# Reshaping a minibinder against RadA, substitution by substitution

The starting design was an 88-residue helical minibinder, set against the DNA repair protein RadA from an Actinomycetes bacterium.

Target sequence, possibly a single domain: MTVALEGRRALLAEIQSLVSASNSDGRDWGNSRRVTSGLDNSRTAMTLAVLELRAGIKISGRDVYVATVGGMKISEPSADLAVALSVASAAKGLALPADLVAIGEVGLAGEIRKVTGINQRVAEAARLGFKRAIVPVGSDLKIAGIEILEAARVEQAISKVKIN

Starting binder: SRLERSLRRSAELAREINRELTPVARARLRRQLENLQEFGAAGFLPELARQQARRYGSRAFAELADVVHRAGPEGDELNLQVVLDNIN

In silico complex, binder last:
Amino acid sequence: MTVALEGRRALLAEIQSLVSASNSDGRDWGNSRRVTSGLDNSRTAMTLAVLELRAGIKISGRDVYVATVGGMKISEPSADLAVALSVASAAKGLALPADLVAIGEVGLAGEIRKVTGINQRVAEAARLGFKRAIVPVGSDLKIAGIEILEAARVEQAISKVKIN
Amino acid sequence: SRLERSLRRSAELAREINRELTPVARARLRRQLENLQEFGAAGFLPELARQQARRYGSRAFAELADVVHRAGPEGDELNLQVVLDNIN
């Protein structure tokens, strides 16, 4: 789950990721499929590359599907961390906590960058009953009812949400 | 045929899943399945079913994943449609 901004409104968005199992069938080894829907294709491709190169998430040779649920379109960089965690979770076959939202931009070196309106986004998640938010370090958040997890790097975020 | 048996079993499992899920969870699942169909991603149906089996602790979803996987790639689109036809 992440929270997008549409103008002045904060909107909850679900990101669904599926990663094919690595198996002896070797299906499509040299031409793995990447399906992206409702998200920026270039940012998603970069985030997948960062996951493999910086966080050691093995997705080469596997088909990857990443989509927003319910027809929502998110073009802003703030969804990057949610995409990264969703794909990492799918690749490892482990569930993310159901009460977690993730908000942050991911750079090429694997750094997690601050985003505009972080307070508004996390406040909306808290209002909707989410209990944890993982956000960039240095987010100055004062929101009751939700635990703030800070991460500087994608691999750190993965460890903190316990999908390693 | 093997495919025909797979489609029949998938329909049975989809009806069981339809009874197991709340209306909200069913609506979410239907949207996820429609996304796979729209984007020609029916080959991901076994993985979606495995993910749902873990989420809900559901034997029906676990069985569905296995049935669809064993039917092979030529069954992917047909099994997806059969599952969609049985989720309200």

The binder laid its second and third helices across the target's strands. From helix 2, Arg28 formed a salt bridge with target Glu14, Gln32 rested against Gln16 and Val69, and Leu36 met Tyr65. From helix 3, Phe44, Glu47 and Leu48 gathered around target Leu18, while Gln51 hydrogen-bonded to the backbone of Ser17.

All structures and binding outcomes here are computed predictions, and none has been tested by experiment. Each design was built from, and compared with, the best one so far, called the reference.

## Design 1: R54Q

With R54Q, the binder was predicted to bind about as before. Arg54, on helix 3, had rested against Gly93 in a target loop, whereas glutamine only grazed that residue and target Leu94, Ala95 and Asn164. The arginine's contact apparently contributed little, and the starting design remained the reference.

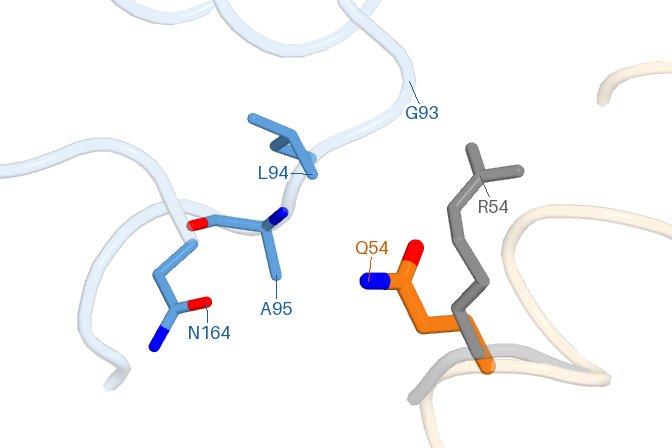
R54Q near target Gly93, Leu94, Ala95 and Asn164, with the old side chain gray, the new one orange and target residues blue. In every panel, a dashed line is a polar contact in that particular model; some don't hold up in repeat predictions, and the text doesn't count them.

## Design 2: F44V

The computed verdict on F44V was greatly reduced binding. The binder's Phe44 had covered target Leu18, Asp63, Val64 and Tyr65, and the valine variant could not be placed reliably on the target. A short, branched side chain probably cannot span that patch as a ring can. Phenylalanine stayed.

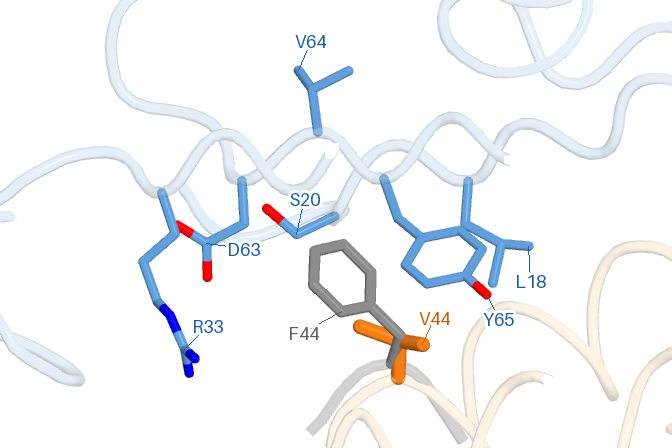
F44V with target Leu18, Asp63, Val64 and Tyr65.

## Design 3: F39S and L78A

Predicted affinity following F39S and L78A turned out much higher. On helix 2, Phe39 had pressed against target Ser37, while the smaller serine only brushed Val35, Ser37 and Tyr65. Binder position 78, on helix 5, made no lasting target contact before or after.

Removing a bulky ring from beside a small polar residue may have let the helix settle, although the two substitutions were not tested separately. Both were carried forward in the new reference.

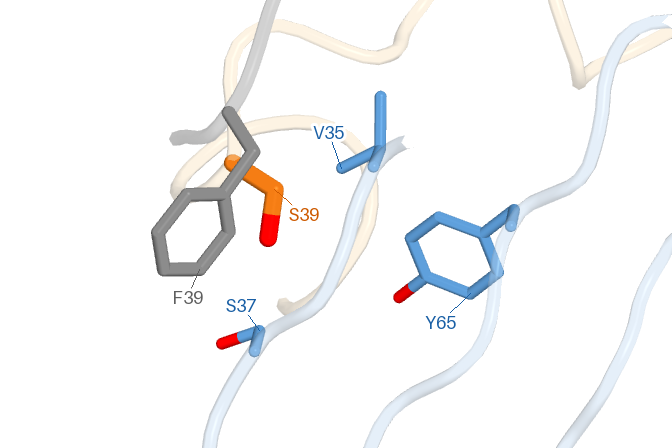
F39S beside target Val35, Ser37 and Tyr65.

## Design 4: N35T

The modelled outcome of N35T for engagement of the target was an improvement. Asn35, on helix 2, had hydrogen-bonded to the backbone of target Thr68, and threonine bonded to that of Gly70 instead. Hydrogen bonds also appeared from binder Gln32 to target Glu14 and from binder Ser39 to target Ser37.

The shorter side chain may have brought this face of the helix into better register with its polar partners. This design became the reference.

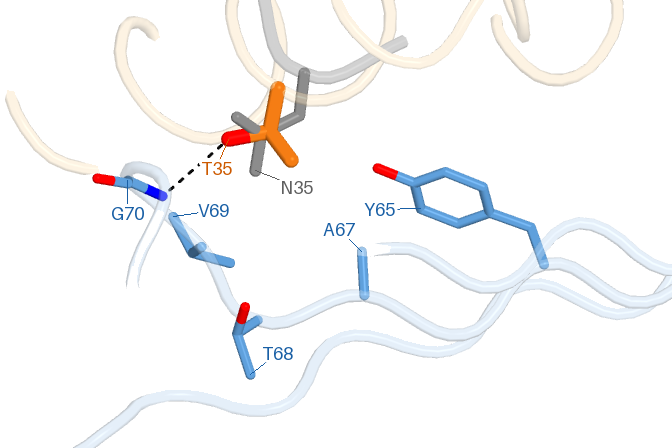
N35T alongside target Thr68, Val69 and Gly70.

## Design 5: E34R and S39L

Relative to the reference, E34R with S39L was predicted to be highly detrimental to binding. Binder position 34, on helix 2, had no stable target contact with either charge. Leu39 lay against target Val35 and Ser37 but could not make serine's hydrogen bond. Binder Thr35 lost its bond to target Gly70, and binder Gln32 switched its bond from Glu14 to Gln16.

Renewed bulk at 39 is a plausible cause, though the charge reversal may have contributed. Neither substitution was kept.

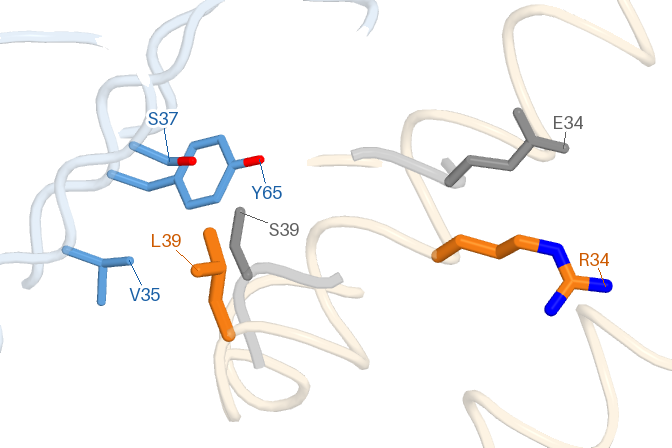
S39L and E34R, with target Val35, Ser37 and Tyr65.

## Design 6: F44Y and R54S

Carrying F44Y and R54S, the binder was expected to bind far less readily. Tyr44 kept the ring's contacts, reached target Val35 and hydrogen-bonded to the backbone of Val64. Ser54, however, only skimmed target Gly93, whose backbone the arginine had bonded to in the reference. Binder Gln51 also lost a hydrogen bond to target Gln16.

Extra contacts at one position were thus no guarantee of a better interface. The loss could not be assigned to either substitution, and both were dropped.

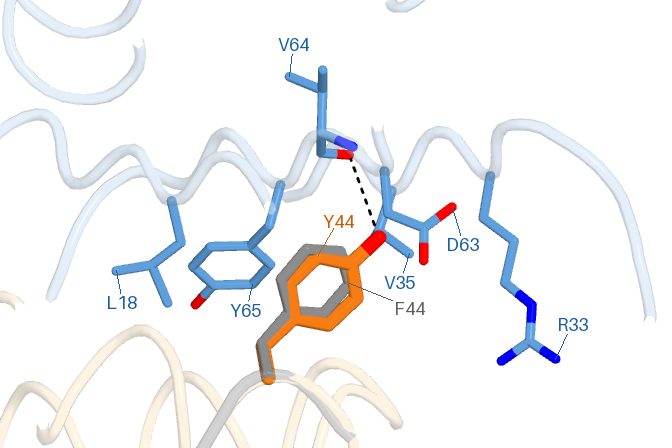
F44Y among target Leu18, Val35, Asp63, Val64 and Tyr65.

## Design 7: F44N and E47Q

For F44N with E47Q, the predicted verdict was sharply reduced binding. In the reference, Glu47 had lain along target Leu18, Val19 and Ser20, a helical turn from Phe44. The variant had no dependable bound arrangement and was set aside. Replacing a hydrophobic ring with a small amide was the likelier problem, given F44V, but E47Q was not tested alone.

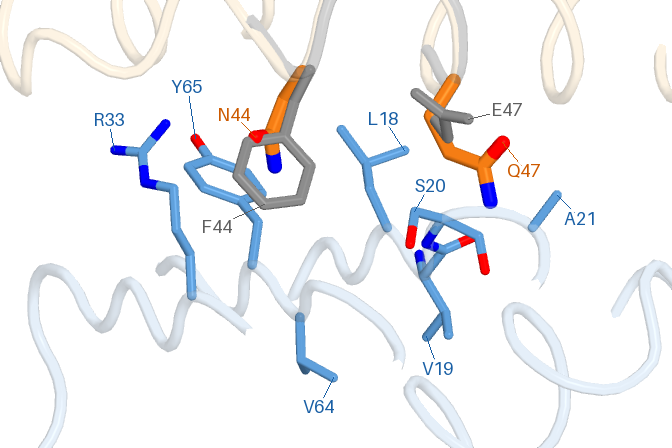
F44N and E47Q laid onto the reference's pose, near target Leu18, Val19, Ser20, Val64 and Tyr65.

## Design 8: L36Y

Computed affinity after L36Y came out much lower. Leu36, on helix 2, had leaned on target Tyr65, and with tyrosine no trustworthy placement of the binder emerged. The larger, stiffer side chain may not have fitted between helix and strand. Leucine was retained.

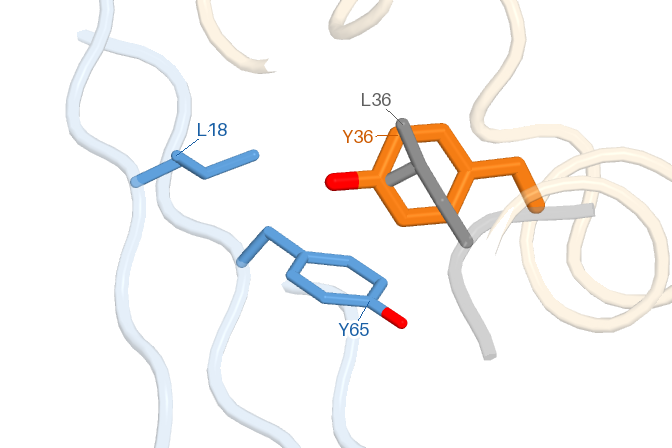
L36Y with target Leu18 and Tyr65.

## Design 9: R28K and F44W

The outcome of R28K and F44W was a loss in predicted engagement. Lys28 made only glancing contact with target Glu14, where arginine had formed a salt bridge. Trp44 covered phenylalanine's patch plus target Val35, and binder Ser39 gained a hydrogen bond to target Tyr65.

Meanwhile, binder Gln32 lost its hold on target Glu14 and Val69, and binder Thr35 its bond to Gly70. Either substitution could have unsettled helix 2, and neither was kept.

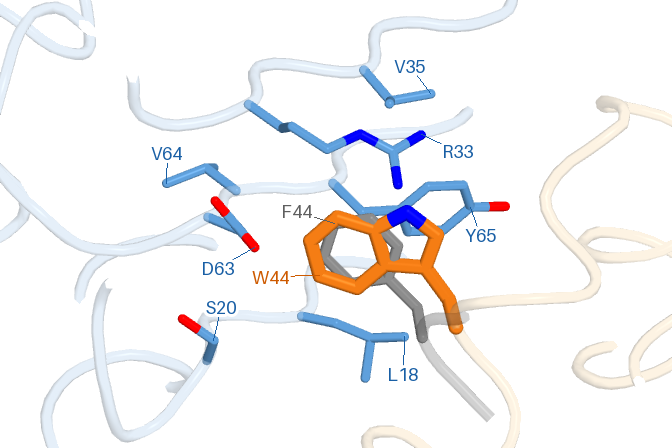
F44W amid target Leu18, Val35, Asp63, Val64 and Tyr65.

## Design 10: H69D

H69D was predicted to be roughly neutral for binding. His69, on helix 4, had touched Arg27 in a target loop. Aspartate made no persistent contact despite its complementary charge, so the histidine's contact seemed dispensable. The reference stood.

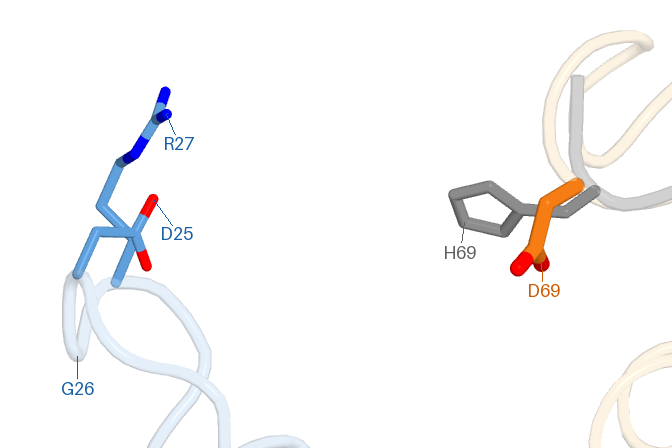
H69D with target Asp25, Gly26 and Arg27.

## Design 11: S39Q

With S39Q, the modelled binder bound less readily. Glutamine preserved the hydrogen bond to target Ser37 and packed against Val35. Yet the bonds from binder Gln32 to target Glu14 and binder Thr35 to target Gly70 disappeared, as did binder Glu47's contact with target Ser20. Hydrogen bonding at 39 was apparently not enough if the side chain took more room, and serine stayed.

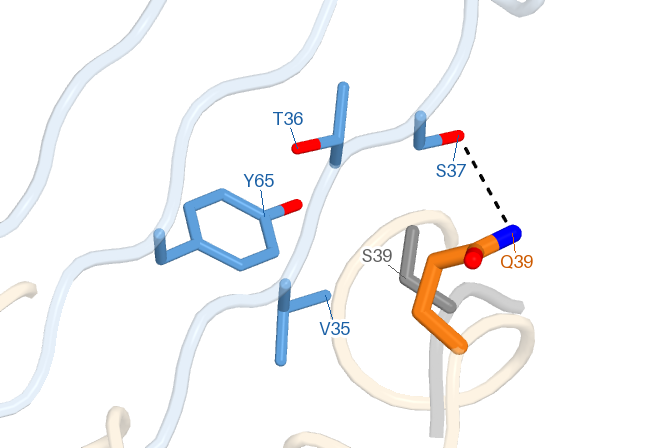
S39Q beside target Val35, Thr36, Ser37 and Tyr65.

## Design 12: R28K

The computed verdict on R28K alone was reduced binding. This time lysine kept the salt bridge with target Glu14, but binder Gln32 again lost its bond to Glu14 and its packing against Val69. Arginine's longer reach and broad guanidinium group may support a geometry that charge alone cannot, and it was retained. Lysine could therefore account for the loss in design 9, leaving tryptophan's effect uncertain.

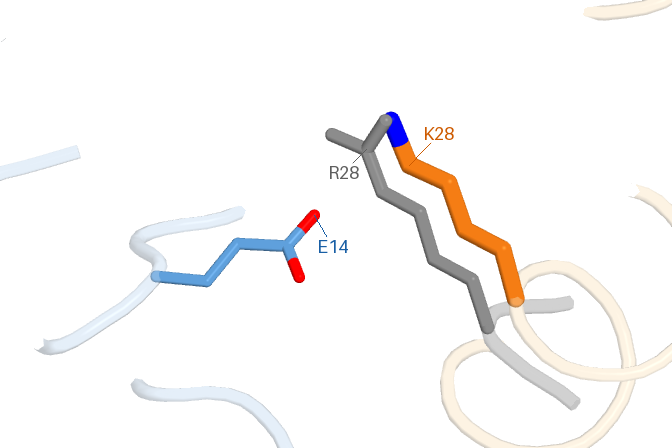
R28K opposite target Glu14.

## Design 13: E47D

Predicted affinity following E47D was essentially unchanged. The shorter aspartate on helix 3 still met target Leu18 and Ser20, gave up Val19, and no longer sat close to the negative charge of Asp25. Less packing and less repulsion may have cancelled out. The reference kept glutamate.

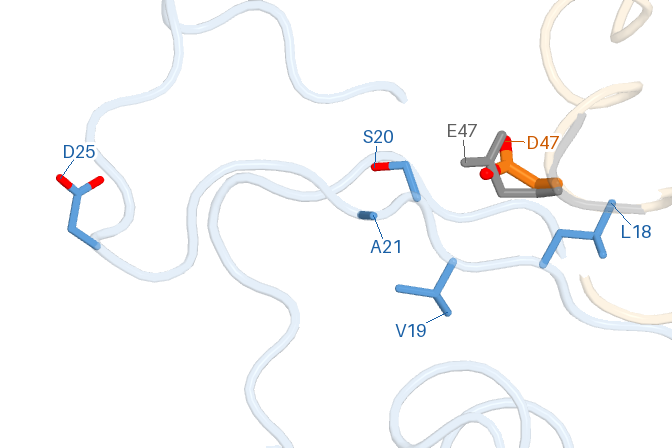
E47D near target Leu18, Val19, Ser20 and Asp25.

## Design 14: S39T

For modelled engagement of the target, S39T amounted to a loss. Threonine lacked serine's hydrogen bond to target Ser37 and made only light contact there. Binder Arg31 picked up a contact with target Val69, but binder Thr35 lost its bond to Gly70. Even one extra methyl group seemed to disturb the fit, and the substitution was discarded.

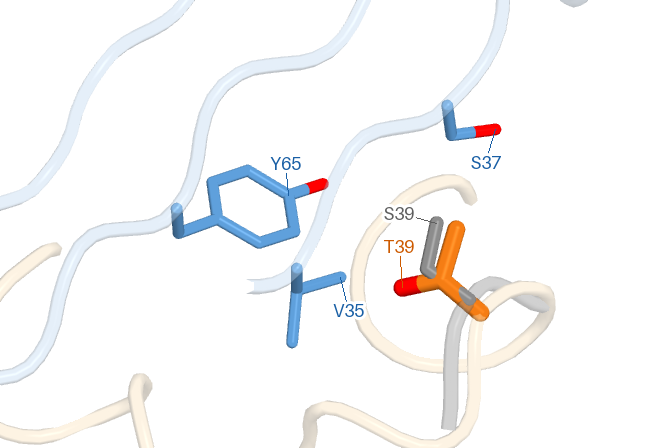
S39T with target Val35, Ser37 and Tyr65.

## Design 15: L36S

Compared with the reference, L36S was expected to be detrimental to binding. Serine scarcely reached target Tyr65, presumably giving up the hydrophobic contact that leucine had supplied. Together with L36Y, this suggested that the site suits a medium-sized nonpolar side chain. Leucine remained.

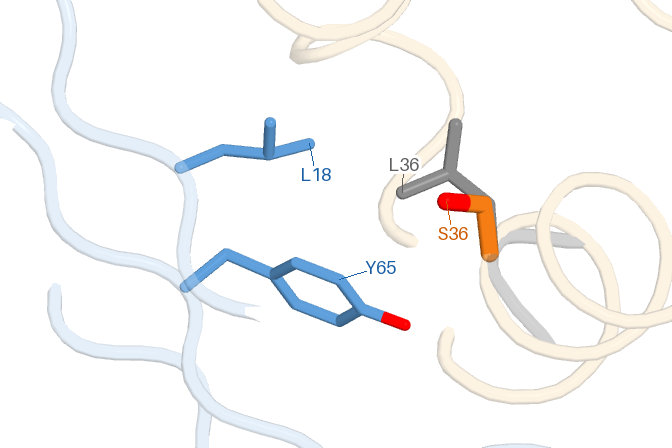
L36S near target Leu18 and Tyr65.

## Design 16: S39T and D76I

Given S39T and D76I, the binder was predicted to engage RadA less readily. Thr39 rested on target Val35 without bonding to Ser37, and isoleucine on helix 5 removed Asp76's salt bridge with target Arg27. Binder Gln32 and Thr35 also lost their hydrogen bonds. Because S39T had been unfavorable alone, the salt bridge's value remained unclear. Neither substitution was adopted.

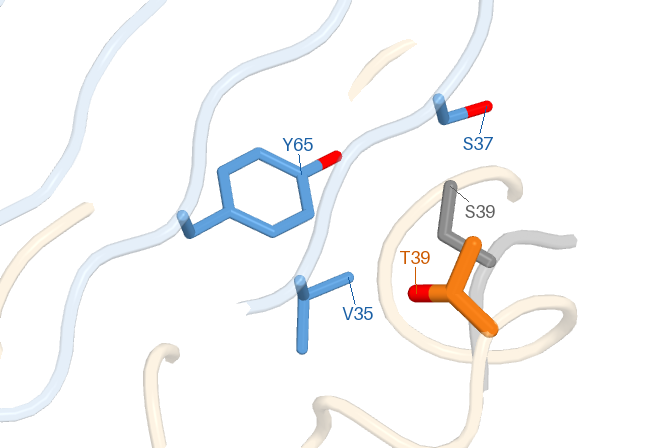
S39T alongside target Val35, Ser37 and Tyr65.

## Design 17: L48V

The verdict on L48V was a large drop in predicted binding. Valine still contacted target Leu18, but binder Gln51 lost its bond to target Gln16, and binder Gln32 its contacts with Glu14 and Val69. Shorter than leucine and less suited to a helix, valine may have shifted how helix 3 and its neighbor sat. It was not kept.

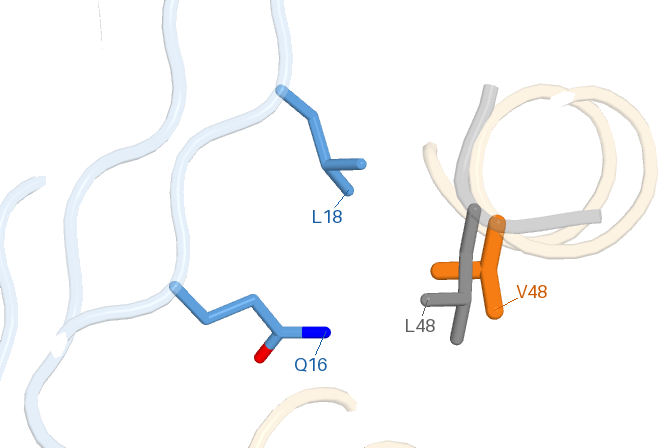
L48V with target Gln16 and Leu18.

## The best design: N35T, F39S and L78A

Design 4 was the best overall, with a confidently modelled interface and much better predicted binding than the start.

Final binder: SRLERSLRRSAELAREINRELTPVARARLRRQLETLQESGAAGFLPELARQQARRYGSRAFAELADVVHRAGPEGDEANLQVVLDNIN

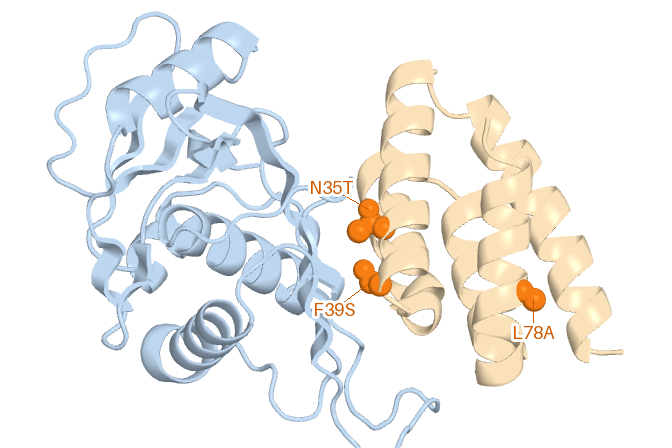
The final complex, with the target pale blue, the binder pale orange and the side chains changed by N35T, F39S and L78A as orange spheres.

## What this target wants from a binder

The predictions favor hydrophobic cover over target Leu18 and Tyr65, supplied by binder Leu36, Phe44 and Leu48. Avoid shrinking any of these or placing tyrosine at 36. Larger rings at 44 appeared only in paired substitutions, and neither pair helped.

Beside that patch, they favor a polar seam along helix 2, pairing binder Arg28 and Gln32 with target Glu14, binder Thr35 with the Gly70 backbone, and binder Ser39 with target Ser37. Keep arginine rather than lysine at 28, and keep 39 small, since every larger replacement for serine came with the loss of Thr35's hydrogen bond.

Binder positions 47, 54 and 69 each tolerated a substitution and appear to offer more freedom. At the center of the interface, the predictions favor side chains that fit their own site while leaving their neighbors' hydrogen bonds intact.